Biochemist: The target is a MafI family immunity protein from Actinomycetes: MEPDYFMWVAAELRELASRLRGRLSDSAERLVEEYVSVNELGLALESLVDALAEAEQPVSADERATMLALANPMGLQDEVTRALAFCPLP

The starting binder is a nanobody, numbered sequentially along its chain: QVQLQESGGGLVQAGGSLRLSCAASGTTISSYPMGWYRQAPGKERELVAGILPSGFAIYADSVKSRFTISRDNAKNTVYLQMNSLKPEDTAVYYCAASRATIFLPDYWGQGTQVTVSS

Folding the sequences together gives this model.
């Protein structure tokens, strides 16, 4: 049997948000956590990348790989790719 | 170059315990999801346990409460403690590391055989 995919994705989103703490506003961090807590993982990811894009925050290659890997099963590749186009590399 | 080297496999009687180790070199594992996979003869490789940098861990249902994944960042090593082993746990166990998600690992070890006799 496979591990619980959704619990893992929620944990990855929380880890990612924690890693991005200085690059997200307090309100963006709270919104991402609110979406994760109600199992709206797609909205959580969208809110996270939209906040980074709006502020044009730097996003590393590894962070982009994580965001795209999370986006793919949720059908959000295009949305994440478009948002990340506004984010410079560090 | 990232290399993963498993150890600790062997033959054990049902009900016994083994601890697998995965020593990493060429990178610092503290920043990456790490995991253990296993492959029994004639079966597909399956995720057994995964661990995030924070220490959050997940397990396949078949091994919950019996197996524990952990990491020692100072030794750049990931462990799998396997208790109450069953013949069904017989497999080659692989350490894996991923830069993105443990469900699509970037790096694999060579594997270590675990054989559980009844």
């Amino acid at each position: 049997m496979e591990p619980d995919y959704f619990m893992w994705v929620a944990a990855e989103l929380r880890e990612l948000a924690s890693r991005l703490r200085g690059r997200l506003s307090d309100s963006a961090e709270r919104l991402v956590e609110e979406y994760v807590s109600v199992n709206e993982l797609g909205l959580a990811l969208e809110s996270l990348v939209d906040a980074l894009a709006e502020a044009e925050q730097p996003v590393s290659a590894d962070e982009r790989a994580t965001m795209l890997a999370l986006a793919n099963p949720m059908g959000l590749q295009d949305e994440v790719t478009r948002a990340l186009a506004f984010c410079p590399l560090p | 170059q990232v290399q993963l080297q498993e150890s600790g496999g062997g033959l054990v009687q049902a009900g016994g315990s083994l601890r697998l180790s995965c020593a990493a070199s060429g990178t610092t594992i503290s920043s990456y999801p790490m995991g253990w996979y296993r492959q029994a003869p004639g079966k597909e490789r399956e995720l057994v346990a995964g661990i995030l940098p924070s220490g959050f861990a997940i397990y396949a249902d078949s091994v919950k409460s019996r197996f524990t994944i952990s990491r020692d960042n100072a030794k750049n090593t990931v462990y799998l403690q396997m208790n109450s082993l069953k013949p069904e746990d017989t497999a080659v166990y692989y350490c894996a590391a991923s830069r993105a998600t443990i469900f699509l690992p970037d790096y694999w070890g060579q594997g270590t055989q675990v054989t559980v006799s009844s």

All structures and binding effects here are predictions, and experiments might show something different.

The first design is Ile102Thr, at a binder CDR3 residue resting against the target's Trp8. Does it enhance binding?

Structural biologist: No, predicted binding is essentially unaltered, so the starting design remains the incumbent. The binder sits differently, with Thr102 just grazing the target's Tyr5, which makes the two side chains hard to compare.

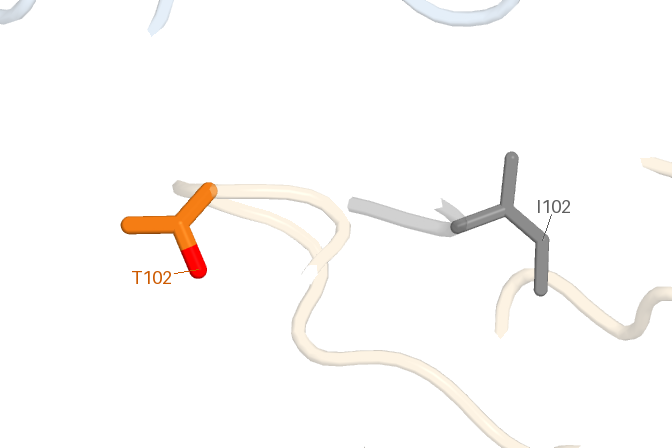
Ile102Thr, with the old binder laid onto the new pose, shows the old side chain gray and the new orange, with no target residue (blue in other close-ups) near enough to draw. Here and below, any dashes link polar atoms that lie close in one sampled model; the description keeps to bonds found in a majority of the models.

Biochemist: Does Ile102Leu, at that same contact with the target's Trp8, improve recognition?

Structural biologist: No, predicted recognition worsens, and no reliable pose emerges. Leucine is similarly hydrophobic, so side-chain shape may matter here.

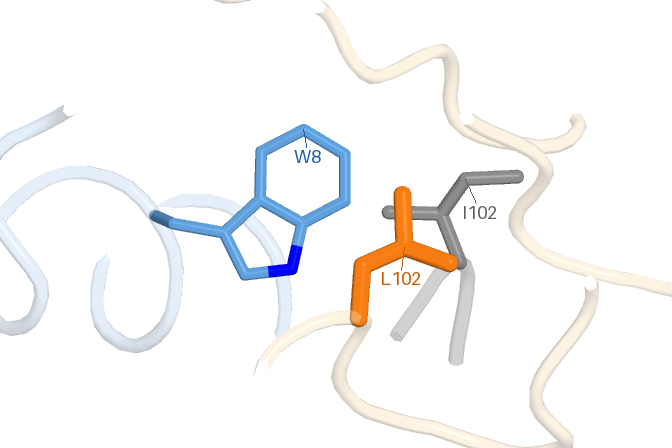
Ile102Leu beside the target's Trp8.

Biochemist: The binder's Ile58 lies against the target's Trp8, while Arg99 brushes the target's Asp62 and Thr66. Does Ile58Gly/Arg99Glu improve affinity?

Structural biologist: No, predicted affinity drops, leaving the binding arrangement uncertain. Glycine removes a nonpolar side chain and glutamate could repel Asp62, but this design cannot separate those effects.

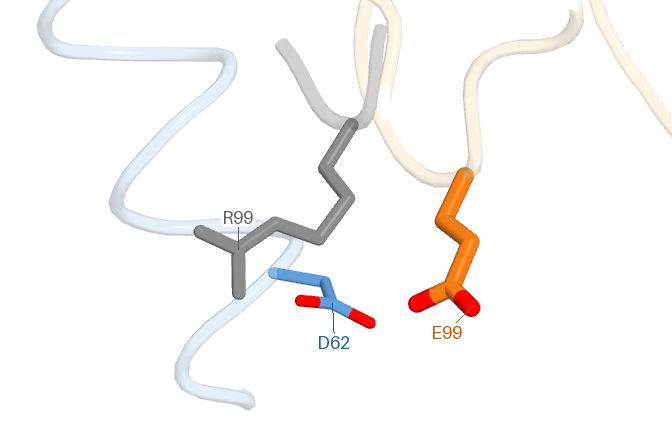
Arg99Glu near the target's Asp62.

Biochemist: Leu52Ser/Arg99Leu replaces that arginine and a CDR2 leucine touching the target's Trp8, Ala11, Glu12 and Glu15. Is it beneficial for engagement?

Structural biologist: No, it is predicted to be detrimental, with no convincing placement of the binder. Small, polar serine may cover the helix poorly, though losing the arginine could also contribute.

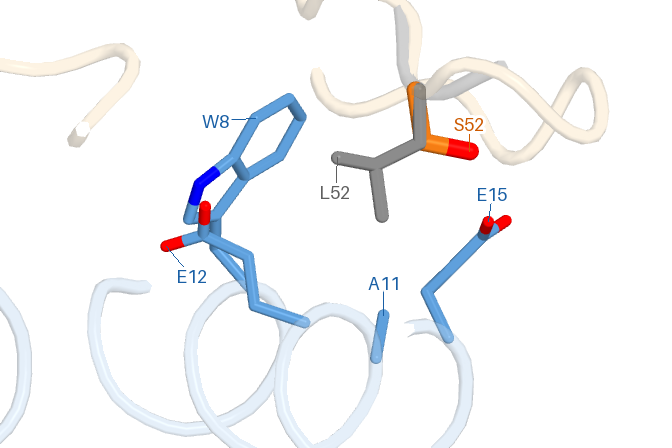
Leu52Ser, laid onto the earlier pose, with the target's Trp8, Ala11, Glu12 and Glu15.

Biochemist: The binder's Ile102 and Phe103 both meet the target's Trp8, and Phe103 also meets its Tyr5. If built, would Ile102Phe/Phe103His beat the incumbent?

Structural biologist: Probably not; it is expected to fall short. Its contacts are unresolved, and either extra bulk at 102 or greater polarity at 103 might disturb this aromatic patch.

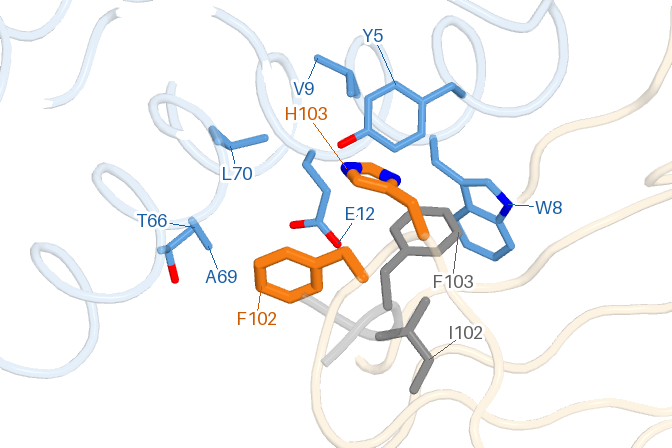
Ile102Phe/Phe103His among target residues including Tyr5, Trp8, Val9 and Glu12.

Biochemist: Tyr32Arg/Arg99Tyr changes a CDR1 tyrosine with no steady contact and the arginine skimming the target's Asp62 and Thr66. Does it enhance binding?

Structural biologist: No, computed binding is about the same. Arg32 finds no steady partner, Tyr99 skims the same pair, and the binder's Asp61 approaches the target's like-charged Asp4. Arginine appears replaceable at 99 in this setting.

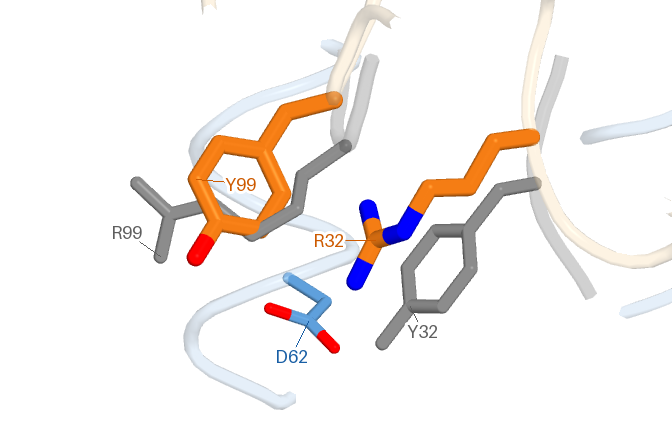
Tyr32Arg/Arg99Tyr with the target's Asp62.

Biochemist: The binder's Ser54 sits against the target's Glu15, making backbone and side-chain hydrogen bonds. Does Ser54Gly confer better recognition?

Structural biologist: No, modelled recognition worsens, without a trustworthy pose. Glycine lacks the hydroxyl that suits a carboxylate, and may also loosen the loop.

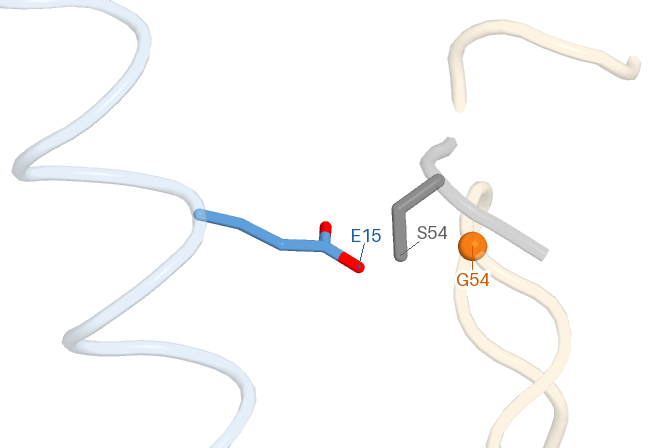
Ser54Gly beside the target's Glu15.

Biochemist: Leu52Phe/Ile102Gly changes two binder residues touching the target's Trp8, with Leu52 also covering its Ala11, Glu12 and Glu15. Does affinity improve?

Structural biologist: No, predicted affinity drops, and the binder cannot be placed reliably. The larger ring, the lost isoleucine side chain or both could be responsible.

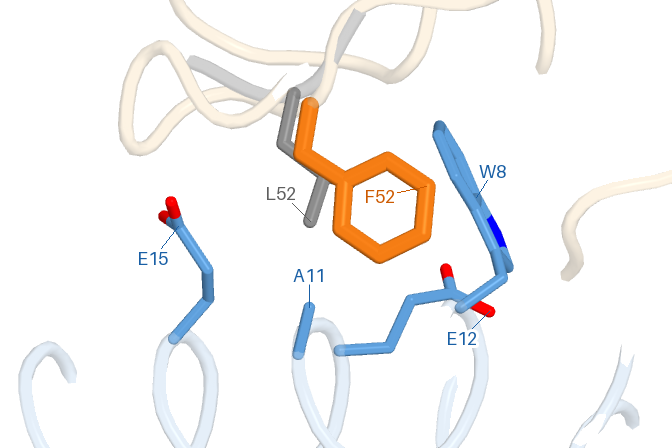
Leu52Phe, laid onto the earlier pose, with the target's Trp8, Ala11, Glu12 and Glu15.

Biochemist: Can Ile58Gly alone, removing a side chain that leans on the target's Trp8, be considered beneficial?

Structural biologist: No, it is predicted to be inconsequential. Gly58 hardly reaches Trp8, but the binder may compensate through an Arg99 salt bridge to the target's Asp62 and an Ile102 backbone hydrogen bond to the target's Glu12. This implicates Arg99Glu, alone or in combination, in the earlier Ile58Gly/Arg99Glu loss.

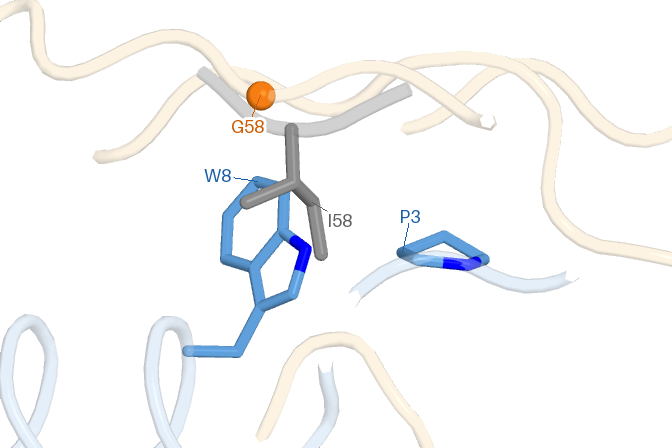
Ile58Gly with the target's Pro3 and Trp8.

Biochemist: The binder's Pro33 grazes the target's Trp8 and Glu12, and Phe103 nestles against the target's Tyr5 and Trp8. Would Pro33Phe/Phe103Met beat the incumbent?

Structural biologist: Probably not; predicted binding falls short, with no dependable pose. Methionine may fit the aromatic patch less well than a ring, but the change at 33 confounds that reading.

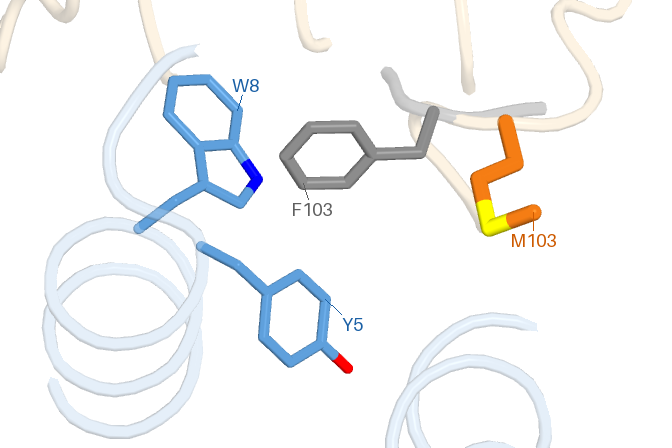
Phe103Met, laid onto the earlier pose, with the target's Tyr5 and Trp8.

Biochemist: Pro33Tyr/Gly50Asn replaces that proline and a binder glycine lightly touching the target's Trp8. Does it enhance binding?

Structural biologist: Yes, it enhances predicted binding and becomes the incumbent. The pose shifts: the binder's Tyr33 and Pro53 meet the target's Glu15, and framework Leu47 meets Trp8, which Asn50 only brushes. The binder's Leu52 leaves Trp8 and Glu12, Ser54 loses its packing against Glu15, and Asp61 nears the target's Asp4. Tyrosine's reach may help, though neither change is isolated.

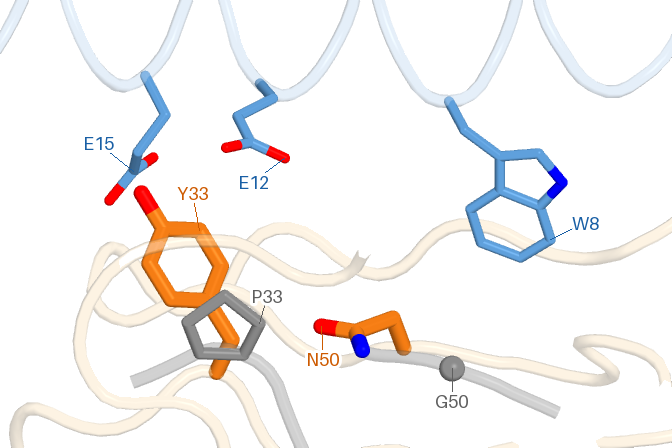
Pro33Tyr/Gly50Asn with the target's Trp8, Glu12 and Glu15.

Biochemist: The binder's Leu52 now contacts the target's Ala11 and Glu15. Does Leu52Phe improve recognition?

Structural biologist: Yes, predicted recognition improves greatly, and the change is carried forward. Phe52 keeps both contacts and adds the target's Glu12, while the binder's Pro53 eases off Glu15. The broad ring probably covers alanine and the glutamates' nonpolar stems better. Its earlier loss may reflect the accompanying Ile102Gly or the absence of Pro33Tyr/Gly50Asn.

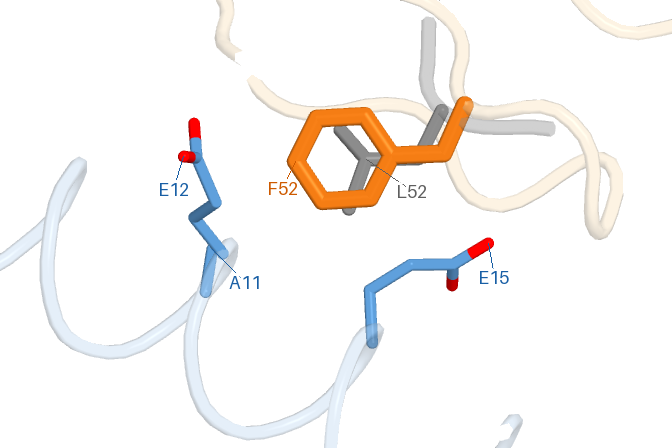
Leu52Phe with the target's Ala11, Glu12 and Glu15.

Biochemist: Does Phe52Asn, replacing that ring over the target's Ala11, Glu12 and Glu15, improve affinity?

Structural biologist: No, predicted affinity drops sharply, and the pose becomes uncertain. A short amide presumably cannot replace the ring's packing surface.

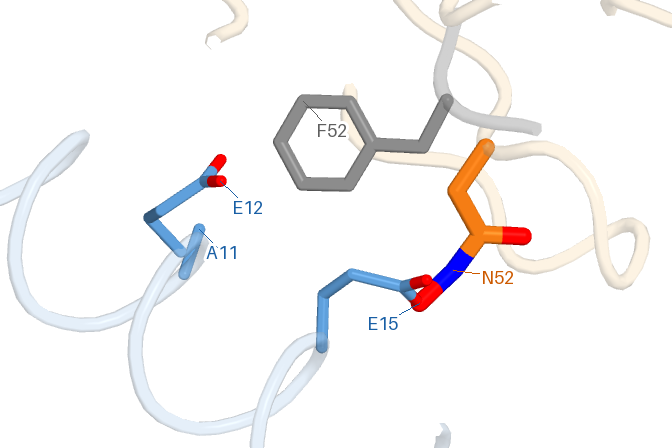
Phe52Asn with the target's Ala11, Glu12 and Glu15.

Biochemist: The binder's Ile29 has no steady contact, and Tyr59 only skims the target's Met7 and Trp8. Is Ile29Val/Tyr59Val beneficial for engagement?

Structural biologist: Yes, it is predicted to be beneficial and becomes the incumbent. Neither valine gains contacts, but the binder's Tyr33 now meets the target's Glu12, and Phe56 and Ile58 meet the target's Ala11. The effect looks indirect and could come from either change.

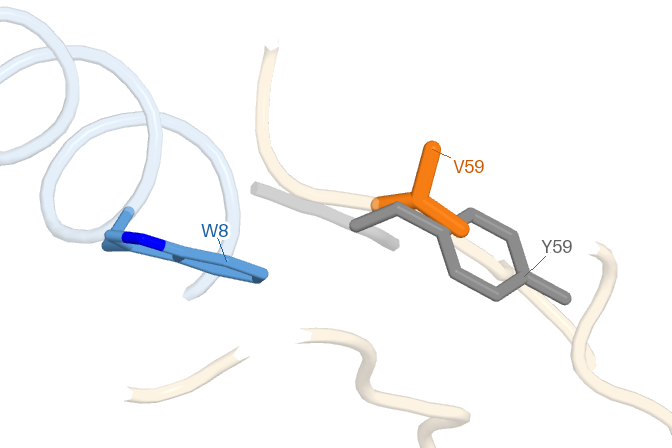
Tyr59Val near the target's Trp8.

Biochemist: With the binder's Val59 just brushing the target's Met7 and Trp8, would Val59Leu beat the incumbent?

Structural biologist: Probably not; it is expected to fall short. Leu59 brushes the same pair, but the binder's Tyr33 and Phe56 lose their new contacts with the target's Glu12 and Ala11. Compact valine may let nearby residues settle better than leucine or tyrosine does.

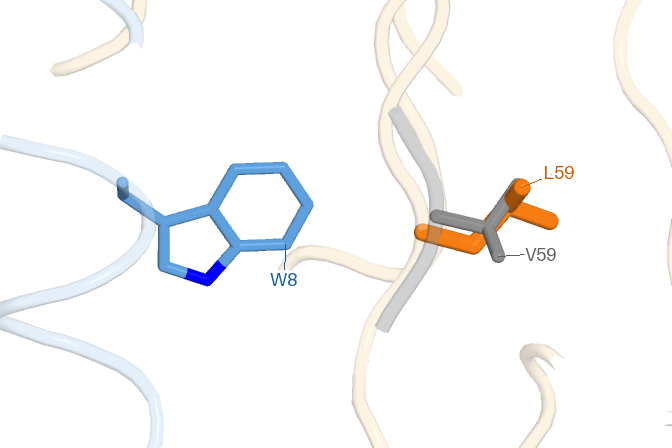
Val59Leu near the target's Trp8.

Biochemist: The binder's Tyr33 lies against the target's Glu12 and Glu15, while Ala100 touches the target's Ala65 and makes a backbone hydrogen bond to its Thr66. Does Tyr33Trp/Ala100Thr enhance binding?

Structural biologist: No, it greatly reduces predicted binding. Those contacts persist, Trp33 adds a hydrogen bond to Glu12, and Thr100 reaches the target's Asp62. The contacts do not explain the loss.

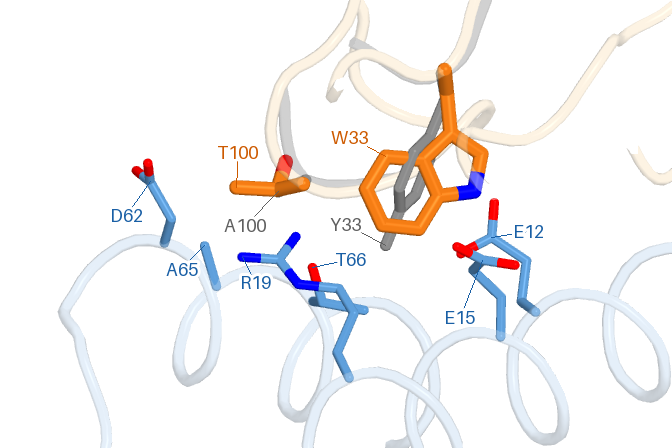
Tyr33Trp/Ala100Thr with the target's Glu12, Glu15, Arg19, Asp62, Ala65 and Thr66.

Biochemist: The binder's Pro53 scarcely reaches the target's Glu15. Does Pro53Ile confer improved recognition?

Structural biologist: No, modelled recognition is about level, so the incumbent stays. Ile53 makes a backbone hydrogen bond to Glu15, while the binder's Tyr33 gains a hydrogen bond to the target's Arg19 and loses packing against its Glu12. These may cancel out.

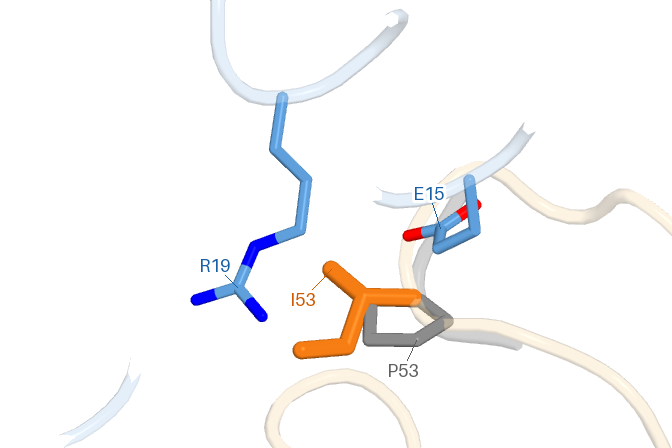
Pro53Ile with the target's Glu15 and Arg19.

Biochemist: Phe52Ser/Thr101Lys replaces the ring covering the target's Ala11, Glu12 and Glu15, plus a threonine that hydrogen-bonds to Glu12 and touches the target's Ala69. Does affinity improve?

Structural biologist: No, predicted affinity falls steeply, with no credible pose. Losing the ring is a plausible cause, as with Phe52Asn, although lysine may also fit poorly in threonine's place.

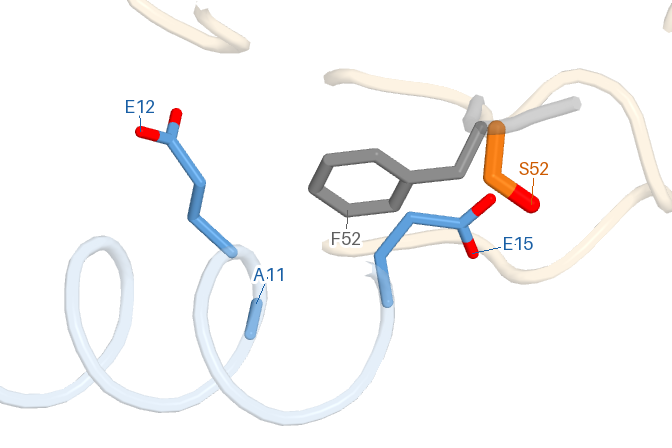
Phe52Ser, laid onto the earlier pose, with the target's Ala11, Glu12 and Glu15.

Biochemist: Phe52His/Ile58Met changes that same ring and an isoleucine contacting the target's Met7, Trp8 and Ala11. Can it be regarded as beneficial?

Structural biologist: No, it is predicted to be strongly detrimental. Met58 keeps those contacts, while His52 hydrogen-bonds to the target's Glu12 and Glu15 but leaves Ala11. The binder's Asn50 and Phe103 gain packing, but Tyr33 comes off Glu15, and Ser54 and Asp61 lose backbone hydrogen bonds to the target's Glu15 and Asp4. New polar bonds may not repay those losses, though methionine could share responsibility.

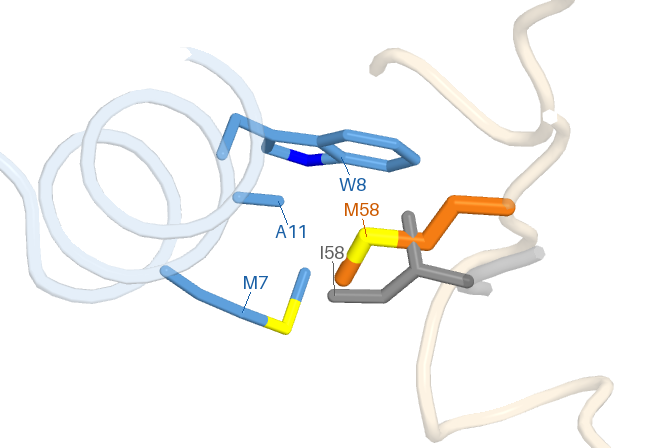
Ile58Met with the target's Met7, Trp8 and Ala11.

Biochemist: Which design is best overall?

Structural biologist: The one carrying Ile29Val/Pro33Tyr/Gly50Asn/Leu52Phe/Tyr59Val, with a confidently modelled interface and far better predicted binding than the start: QVQLQESGGGLVQAGGSLRLSCAASGTTVSSYYMGWYRQAPGKERELVANIFPSGFAIVADSVKSRFTISRDNAKNTVYLQMNSLKPEDTAVYYCAASRATIFLPDYWGQGTQVTVSS

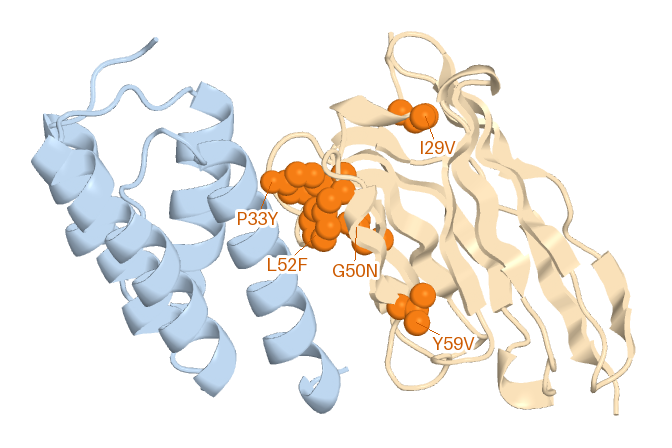
The whole final complex, with the target pale blue, the binder pale orange and side chains that differ from the start as orange spheres.

Biochemist: What does this target want from a binder?

Structural biologist: The predictions favor nonpolar cover for its helical face. The binder's Leu47, Ile58, Ile102 and Phe103 surround the target's Trp8, with Phe103 also reaching its Tyr5 and Val9. The binder's Tyr33, Phe52 and Phe56 together cover the target's Ala11, Glu12 and Glu15. Phenylalanine at 52, in the Tyr33/Asn50 background, is the clearest single gain, and compact valine at 59 seems to help indirectly.

They also favor polar partners for the target's acids: Ser54 for Glu15, Thr101 and a backbone bond at Ile102 for Glu12, and Arg99 for Asp62. A backbone hydrogen bond also links the binder's Ala100 to the target's Thr66.

In the binder, they argue against small or polar residues at 52, glycine at 54 and leucine at 59 or 102. Paired changes cast less certain doubt on an acid at 99, on replacing Phe103, and on enlarging Tyr33 and Ala100 together. Extra hydrogen bonds alone do not assure better predicted binding; close hydrophobic fit appears to matter more.